# Designing a minibinder for a Sphingobium LprI-domain protein

The target is the lysozyme inhibitor LprI N-terminal domain-containing protein from Sphingobium.

Target sequence: MMRARLCYLLLFLTPVAADAVPPPTPADLAGCEGSAFVVDRLVCADPALKAADARVRVPSADQARLLDAASDYVERQDAWFQRRNRCAFADDQPDCLRDAYAERTAVLAALVHDAAPDQSGQCGKMAVRIGTLEGATIIRDDSRLVAVALPKPRSSWRPFVTAEPRGKGWRLRWLDGAHIDCR

Starting binder: LEELLRTLRRLAKTFEKANKIEAEAIIDEIKDELQEWANYGDGAKHPDKNIEKGKKLLKKLEKKLEKKP

Backbone model:
């Protein structure tokens, strides 16, 4: 009896949990309860940033699914979070954070909301639909979010896609300097 | 700390040979390494001081960046 119980305990103690649960992401460790990152002190001390963080730090299941389906010109959540943390080195940390959170709020809102008024347009060879939501230029193709472009802010924050006026349209510029002209 | 310093030395060598766009990406990578150290390593004990040290390093690199082609 005792040997059989010990064998069952050993079988139940086999380490299988590592396959079933992914490790926590840096975003899972952040927030005002944990304060895992230097900038979290600023976020949690500012009511507007705190509210923005609660809305955007961990996307809903629908938002996460739509982010996975979005184009490569929509920043991944973990990449945006890592860039947010770079605001620790900005001369004006609060303005950097405000612009980081404003960008991400616009991205997550665009995933679940159709832009209206909606107009047909062209970016390079790609036929697109172009709209505006909360000061951002929203670009979609038939089925997915293609990009969310923002004007250059006054802070040191660099939007993932920057909208620059160019003639009758815009130039969209990515962080790596790549660009495309839209009309 | 020792791993951080090895990584920073490697990035500094790569920075010296990089063009402006590549150098901007390297500065971003240095920020990420400093943040990881400040949040999880021995740096987490003194985060404000360590961030200020990082800012001083980054200001030197930003000045060099402006001179790159």
């Amino acid at each position: 009896m005792m040997r059989a119980r010990l064998c069952y305990l050993l079988l139940f103690l086999t380490p299988v949990a590592a396959d079933a649960v992914p490790p926590p992401t840096p975003a899972d460790l952040a927030g005002c309860e944990g304060s895992a990152f230097v900038v979290d002190r600023l976020v949690c001390a500012d009511p507007a940033l705190k509210a923005a963080d609660a809305r955007v730090r961990v996307p809903s299941a629908d938002q996460a699914r739509l982010l996975d389906a979005a184009s490569d010109y929509v920043e991944r959540q973990d990449a945006w979070f890592q860039r947010r943390n770079r605001c620790a080195f900005a001369d004006d940390q609060p303005d950097c954070l405000r612009d980081a959170y404003a960008e991400r709020t616009a991205v997550l809102a665009a995933l679940v909301h159709d832009a209206a008024p909606d107009q047909s347009g062209q970016c390079g060879k790609m036929a697109v639909r172009i709209g505006t939501l909360e000061g951002a230029t929203i670009i979609r193709d038939d089925s997915r979010l293609v990009a969310v472009a923002l004007p250059k802010p006054r802070s040191s924050w660099r939007p993932f896609v920057t909208a620059e006026p160019r003639g009758k349209g815009w130039r969209l510029r990515w962080l790596d300097g790549a660009h495309i002209d839209c009309r | 700390l020792e791993e951080l310093l090895r990584t920073l030395r490697r990035l500094a060598k790569t920075f010296e040979k990089a063009n402006k766009i590549e150098a901007e990406a390297i500065i971003d990578e240095i920020k990420d390494e400093l943040q990881e150290w400040a949040n999880y390593g021995d740096g987490a004990k003194h985060p404000d001081k360590n961030i200020e040290k990082g800012k001083k390093l980054l200001k030197k690199l930003e000045k060099k960046l402006e001179k790159k082609p």

Every structure and outcome here reflects a computed view of the interface, with nothing measured in a lab.

## 1. I51→L

Is I51→L likely to loosen the hold of the starting binder, our first parent? Yes, probably.

On binder helix 3, I51 rests against the target's V38, A88 and F89. With leucine, the binder cannot be placed confidently. The two side chains are equal in size, so branching may matter here.

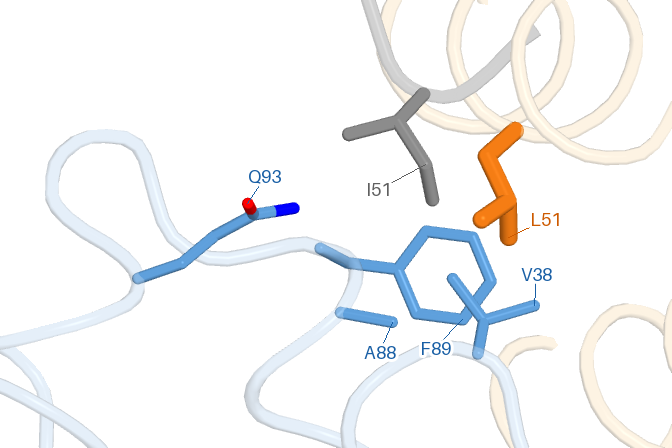
I51→L beside target V38, A88, F89 and Q93, with the old side chain gray, the new one orange and target residues blue. In every panel, a dashed line is a polar contact in that particular model; a bond that most other predictions lack is treated as absent in the text.

## 2. D28→E

With D28→E, does the binder hold the target better or worse than the parent does? Worse, by prediction.

D28, on binder helix 2, lies against target R86 and forms salt bridges with it and R158. The candidate has no dependable pose. Glutamate keeps the charge, so its extra length may misplace the carboxylate.

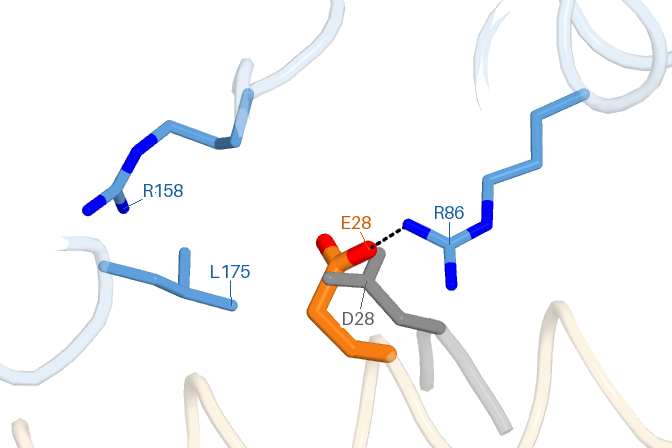
D28→E with target R86, R158 and L175.

## 3. K55→M

What does K55→M do to target engagement? It probably weakens it greatly.

From binder helix 3, K55 leans on target F89 and hydrogen-bonds to the backbone of A90. Methionine offers a similarly long chain but cannot donate that bond, which may be why no reliable complex emerges.

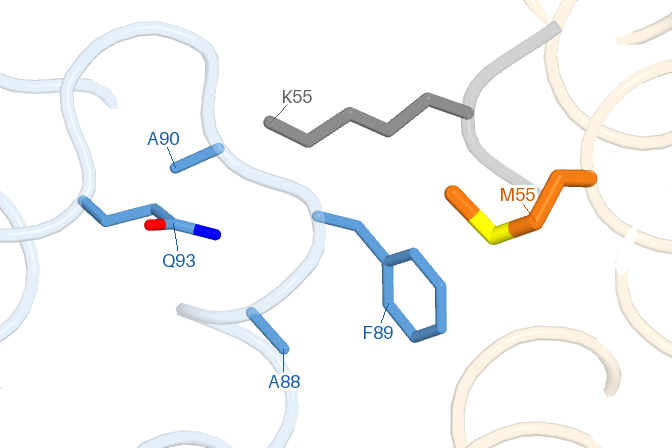
K55→M laid onto the parent's pose, near target A88, F89, A90 and Q93.

## 4. D32→W

Does D32→W leave binding intact? No, it is predicted to impair it.

On binder helix 2, D32 touches target Q82 and pairs with the positive charge of R86. Tryptophan adds bulk and removes the charge. Either could hurt, and the candidate's pose is too uncertain to tell which.

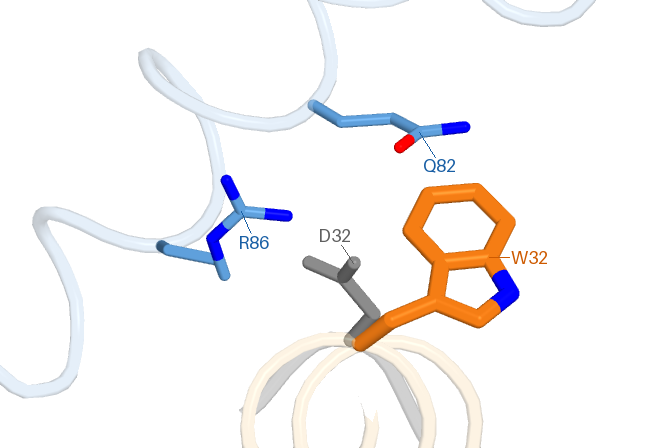
D32→W beside target Q82 and R86.

## 5. K31→Q

Would K31→Q compromise the binder's grip? Yes, most likely.

K31, on binder helix 2, lies against target R86 and F89. Glutamine has less hydrocarbon to offer those side chains, a plausible cost, though the modelling gives it no trustworthy placement.

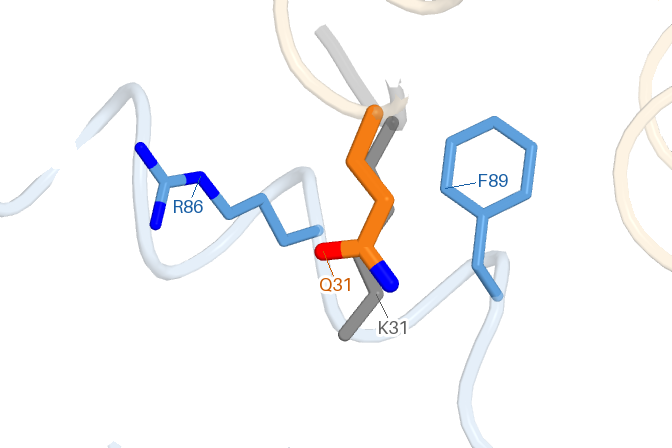
K31→Q with target R86 and F89.

## 6. D48→P

Is binding better or worse with D48→P? It is predicted to be far worse.

D48, on binder helix 3, makes a salt bridge with target R41. Proline cannot form that pair and also constrains the backbone. Both may contribute to the lack of a convincing pose.

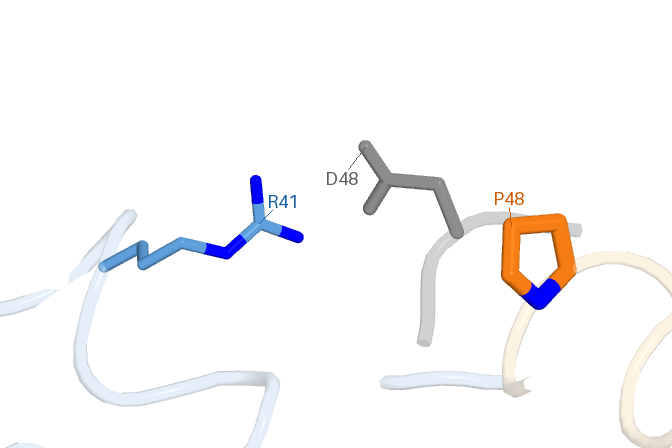
D48→P overlaid on the parent's pose, beside target R41.

## 7. N39→T and P47→I

How does engagement respond to N39→T with P47→I? It probably becomes much weaker.

The binder's N39, on helix 2, contacts target F37, while its P47, on helix 3, only grazes target V38. With two mutations and no reliable pose, neither can be singled out.

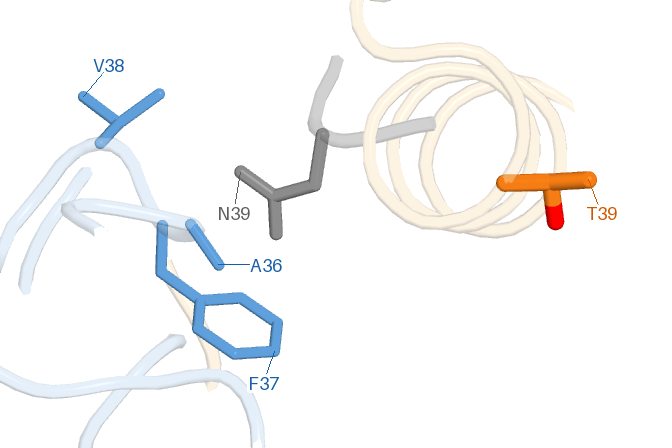
N39→T laid onto the parent's pose, near target A36, F37 and V38.

## 8. Q35→W

Does binding come through Q35→W unharmed? No, predicted binding falls sharply.

Q35, on binder helix 2, sits against target N85 and F89 and hydrogen-bonds to the N85 backbone. The candidate finds no clear placement, perhaps because tryptophan's double ring is too large for this space.

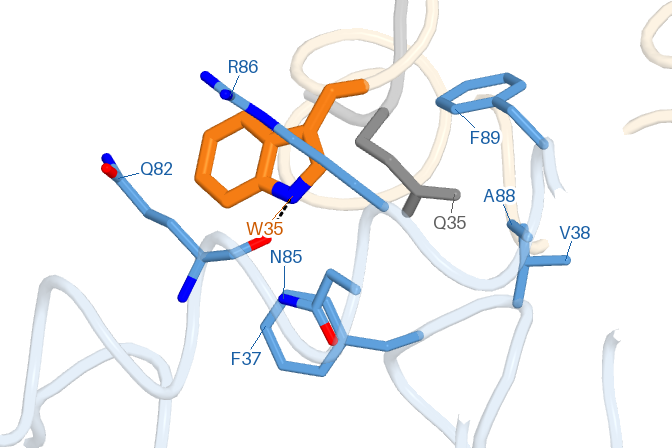
Q35→W among target residues including N85, R86, A88 and F89.

## 9. D32→L and N39→K

Would D32→L with N39→K weaken the hold? Yes, probably by a lot.

Leucine cannot replace the salt bridge from binder D32 to target R86, and lysine puts a charge where binder N39 meets target F37. The resulting pose is uncertain, and the two effects cannot be separated.

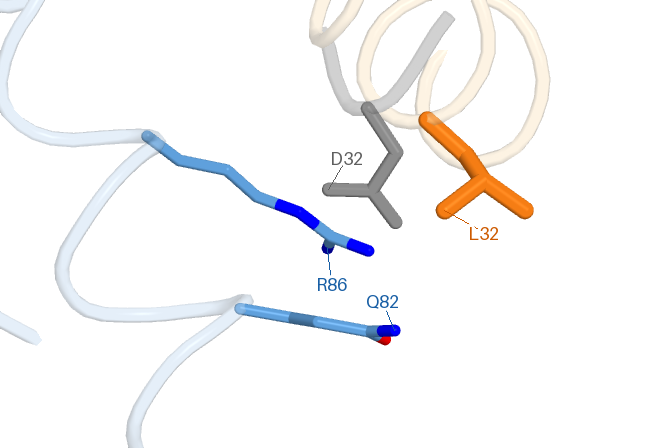
D32→L beside target Q82 and R86.

## 10. I51→W and G54→I

Do I51→W and G54→I leave the binder gripping the target better or worse than the parent does? Far worse, as modelled.

On binder helix 3, I51 fits against target V38, A88 and F89, and G54 just brushes F89. Enlarging both may crowd that ring, although there is no dependable pose to confirm it.

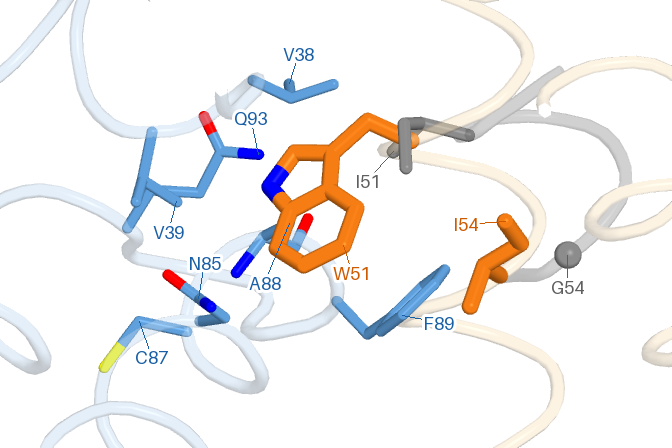
I51→W and G54→I overlaid on the parent's pose, near target residues including V38, A88 and F89.

## 11. Q35→L

What follows for engagement from Q35→L? It is predicted to become much stronger.

Binder position 35 gives up its hydrogen bond to the target's N85 backbone, but leucine keeps the contacts with N85 and F89 and adds R86. Given the tryptophan result, a medium-sized hydrophobic side chain seems to suit this spot. This candidate replaces the starting binder as the parent.

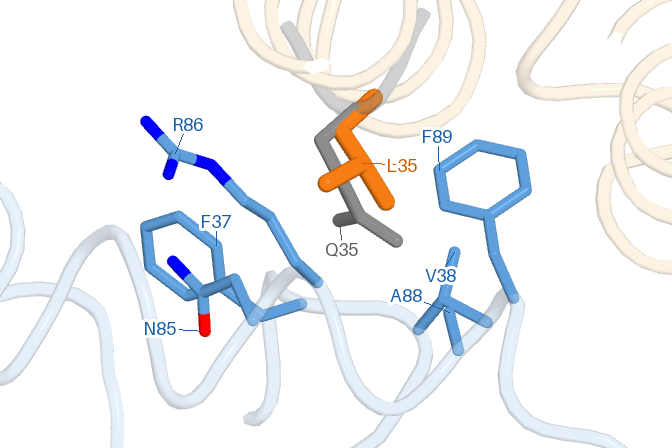
Q35→L among target residues including N85, R86 and F89.

## 12. D48→Q

Does D48→Q preserve binding? No, computed binding drops below the new parent's.

The salt bridge from binder D48 to target R41 gives way to a glancing contact. Glutamine suits a helix, so this result, together with proline's, suggests that the negative charge matters. The parent keeps D48.

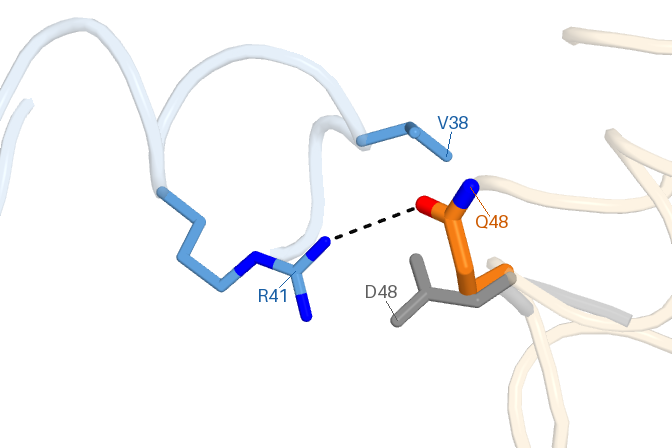
D48→Q with target V38 and R41.

## 13. D32→S and L34→V

Are D32→S and L34→V likely to loosen the grip? Yes, a large loss is expected.

On the parent's helix 2, D32 pairs with target R86 and L34 presses on target F89. Serine is uncharged and valine has less reach, so either could explain why the candidate cannot be placed reliably.

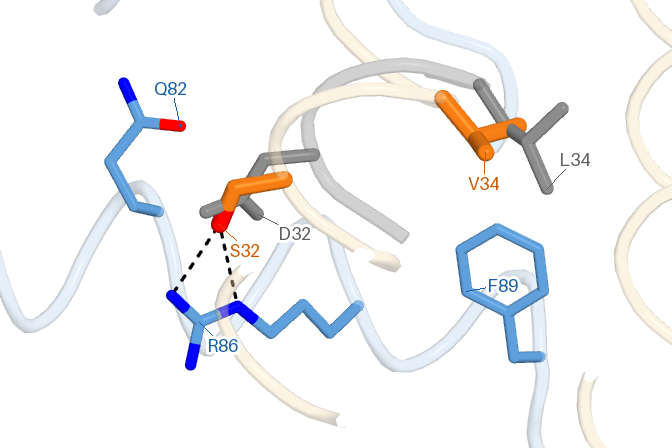
D32→S and L34→V near target Q82, R86 and F89.

## 14. A38→I and Y40→F

With A38→I and Y40→F, is binding better or worse than the parent's? Better, by prediction.

On binder helix 2, A38 has no consistent target contact, whereas isoleucine reaches target F89. Binder Y40 lies against target L29 and F37, while phenylalanine meets A36 and F37. Added hydrophobic contact may help, but the pose also shifts, and neither mutation is tested alone. Both carry forward into the new parent.

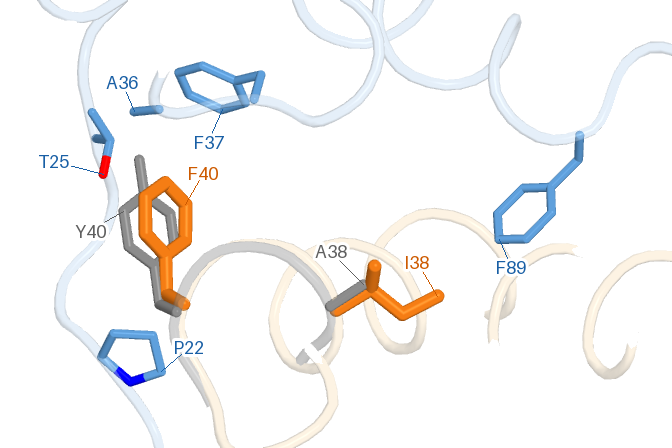
A38→I and Y40→F near target A36, F37 and F89, with the old binder laid onto the new pose.

## 15. D32→E

What is the consequence of D32→E for engagement? Probably a weakening.

Like binder D32, glutamate touches target Q82 and forms a salt bridge with R86, and it also rests against that arginine. The contacts alone do not explain the decline, though the pose moves, perhaps to accommodate the longer side chain. The parent keeps D32.

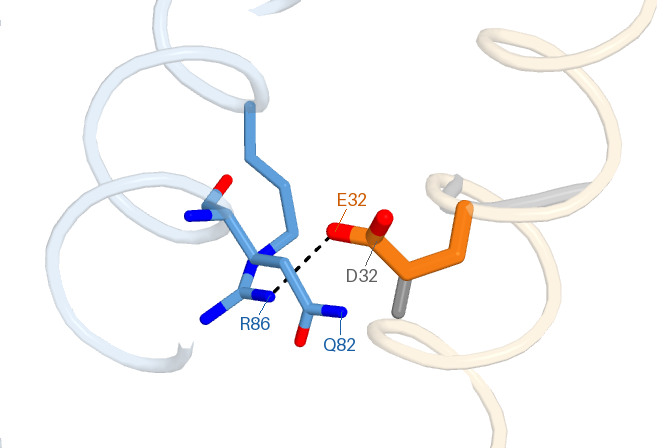
D32→E beside target Q82 and R86, with the old binder laid onto the new pose.

## 16. L1→M and W37→F

Do L1→M and W37→F leave binding intact? No, they are predicted to impair it.

Neither binder position, 1 in a loop or 37 on helix 2, contacts the target steadily before or after. Yet the pose shifts: binder E24 gains a salt bridge to target R158, binder D48 loses its bridge to target R41, and binder I51 and K55 come away from target F89. The effect appears indirect and cannot be assigned to either mutation.

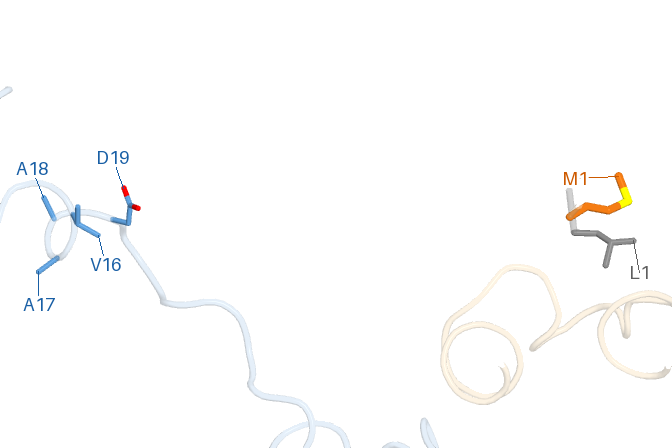
L1→M with target V16, A17, A18 and D19.

## The resulting design

Candidate 14 is the best overall. It carries Q35→L, A38→I and Y40→F, has a confidently modelled interface, and is predicted to bind far better than the start.

Final binder: LEELLRTLRRLAKTFEKANKIEAEAIIDEIKDELLEWINFGDGAKHPDKNIEKGKKLLKKLEKKLEKKP

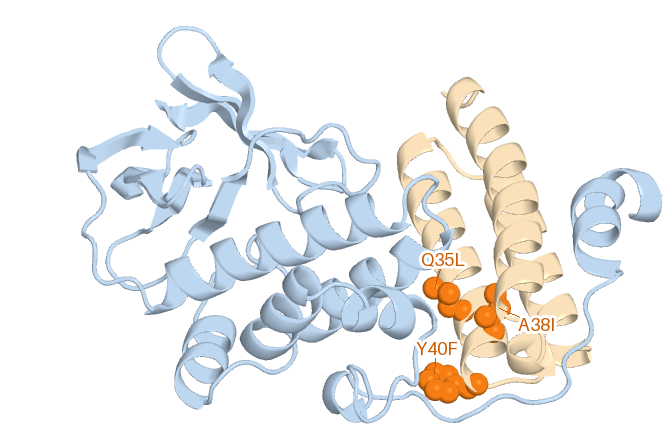
The final complex, with the target pale blue, the binder pale orange and side chains that differ from the start as orange spheres.

## What this target wants from a binder

The predictions favor a hydrophobic cradle around target F89, built from binder K31, L34, L35 and I38 on helix 2 and I51, K55 and L58 on helix 3. Leucine at 35 is the one gain traced to a single mutation. Isoleucine is preferred to leucine at 51, and lysine is favored at 31 and at 55, where it also hydrogen-bonds to the target's A90 backbone.

Nearby, binder N39 and F40 cover target F37, with N39 hydrogen-bonding to the target's V38 backbone. The binder's I38 and F40 are supported only as a pair.

The predictions also favor aspartates facing the target's arginines: binder D28 and D32 for R86, and D48 for R41. They argue against lengthening the acids at 28 and 32, removing the charge at 32 or 48, and crowding target F89 with tryptophan at binder position 35 or with bulkier residues at 51 and 54 together.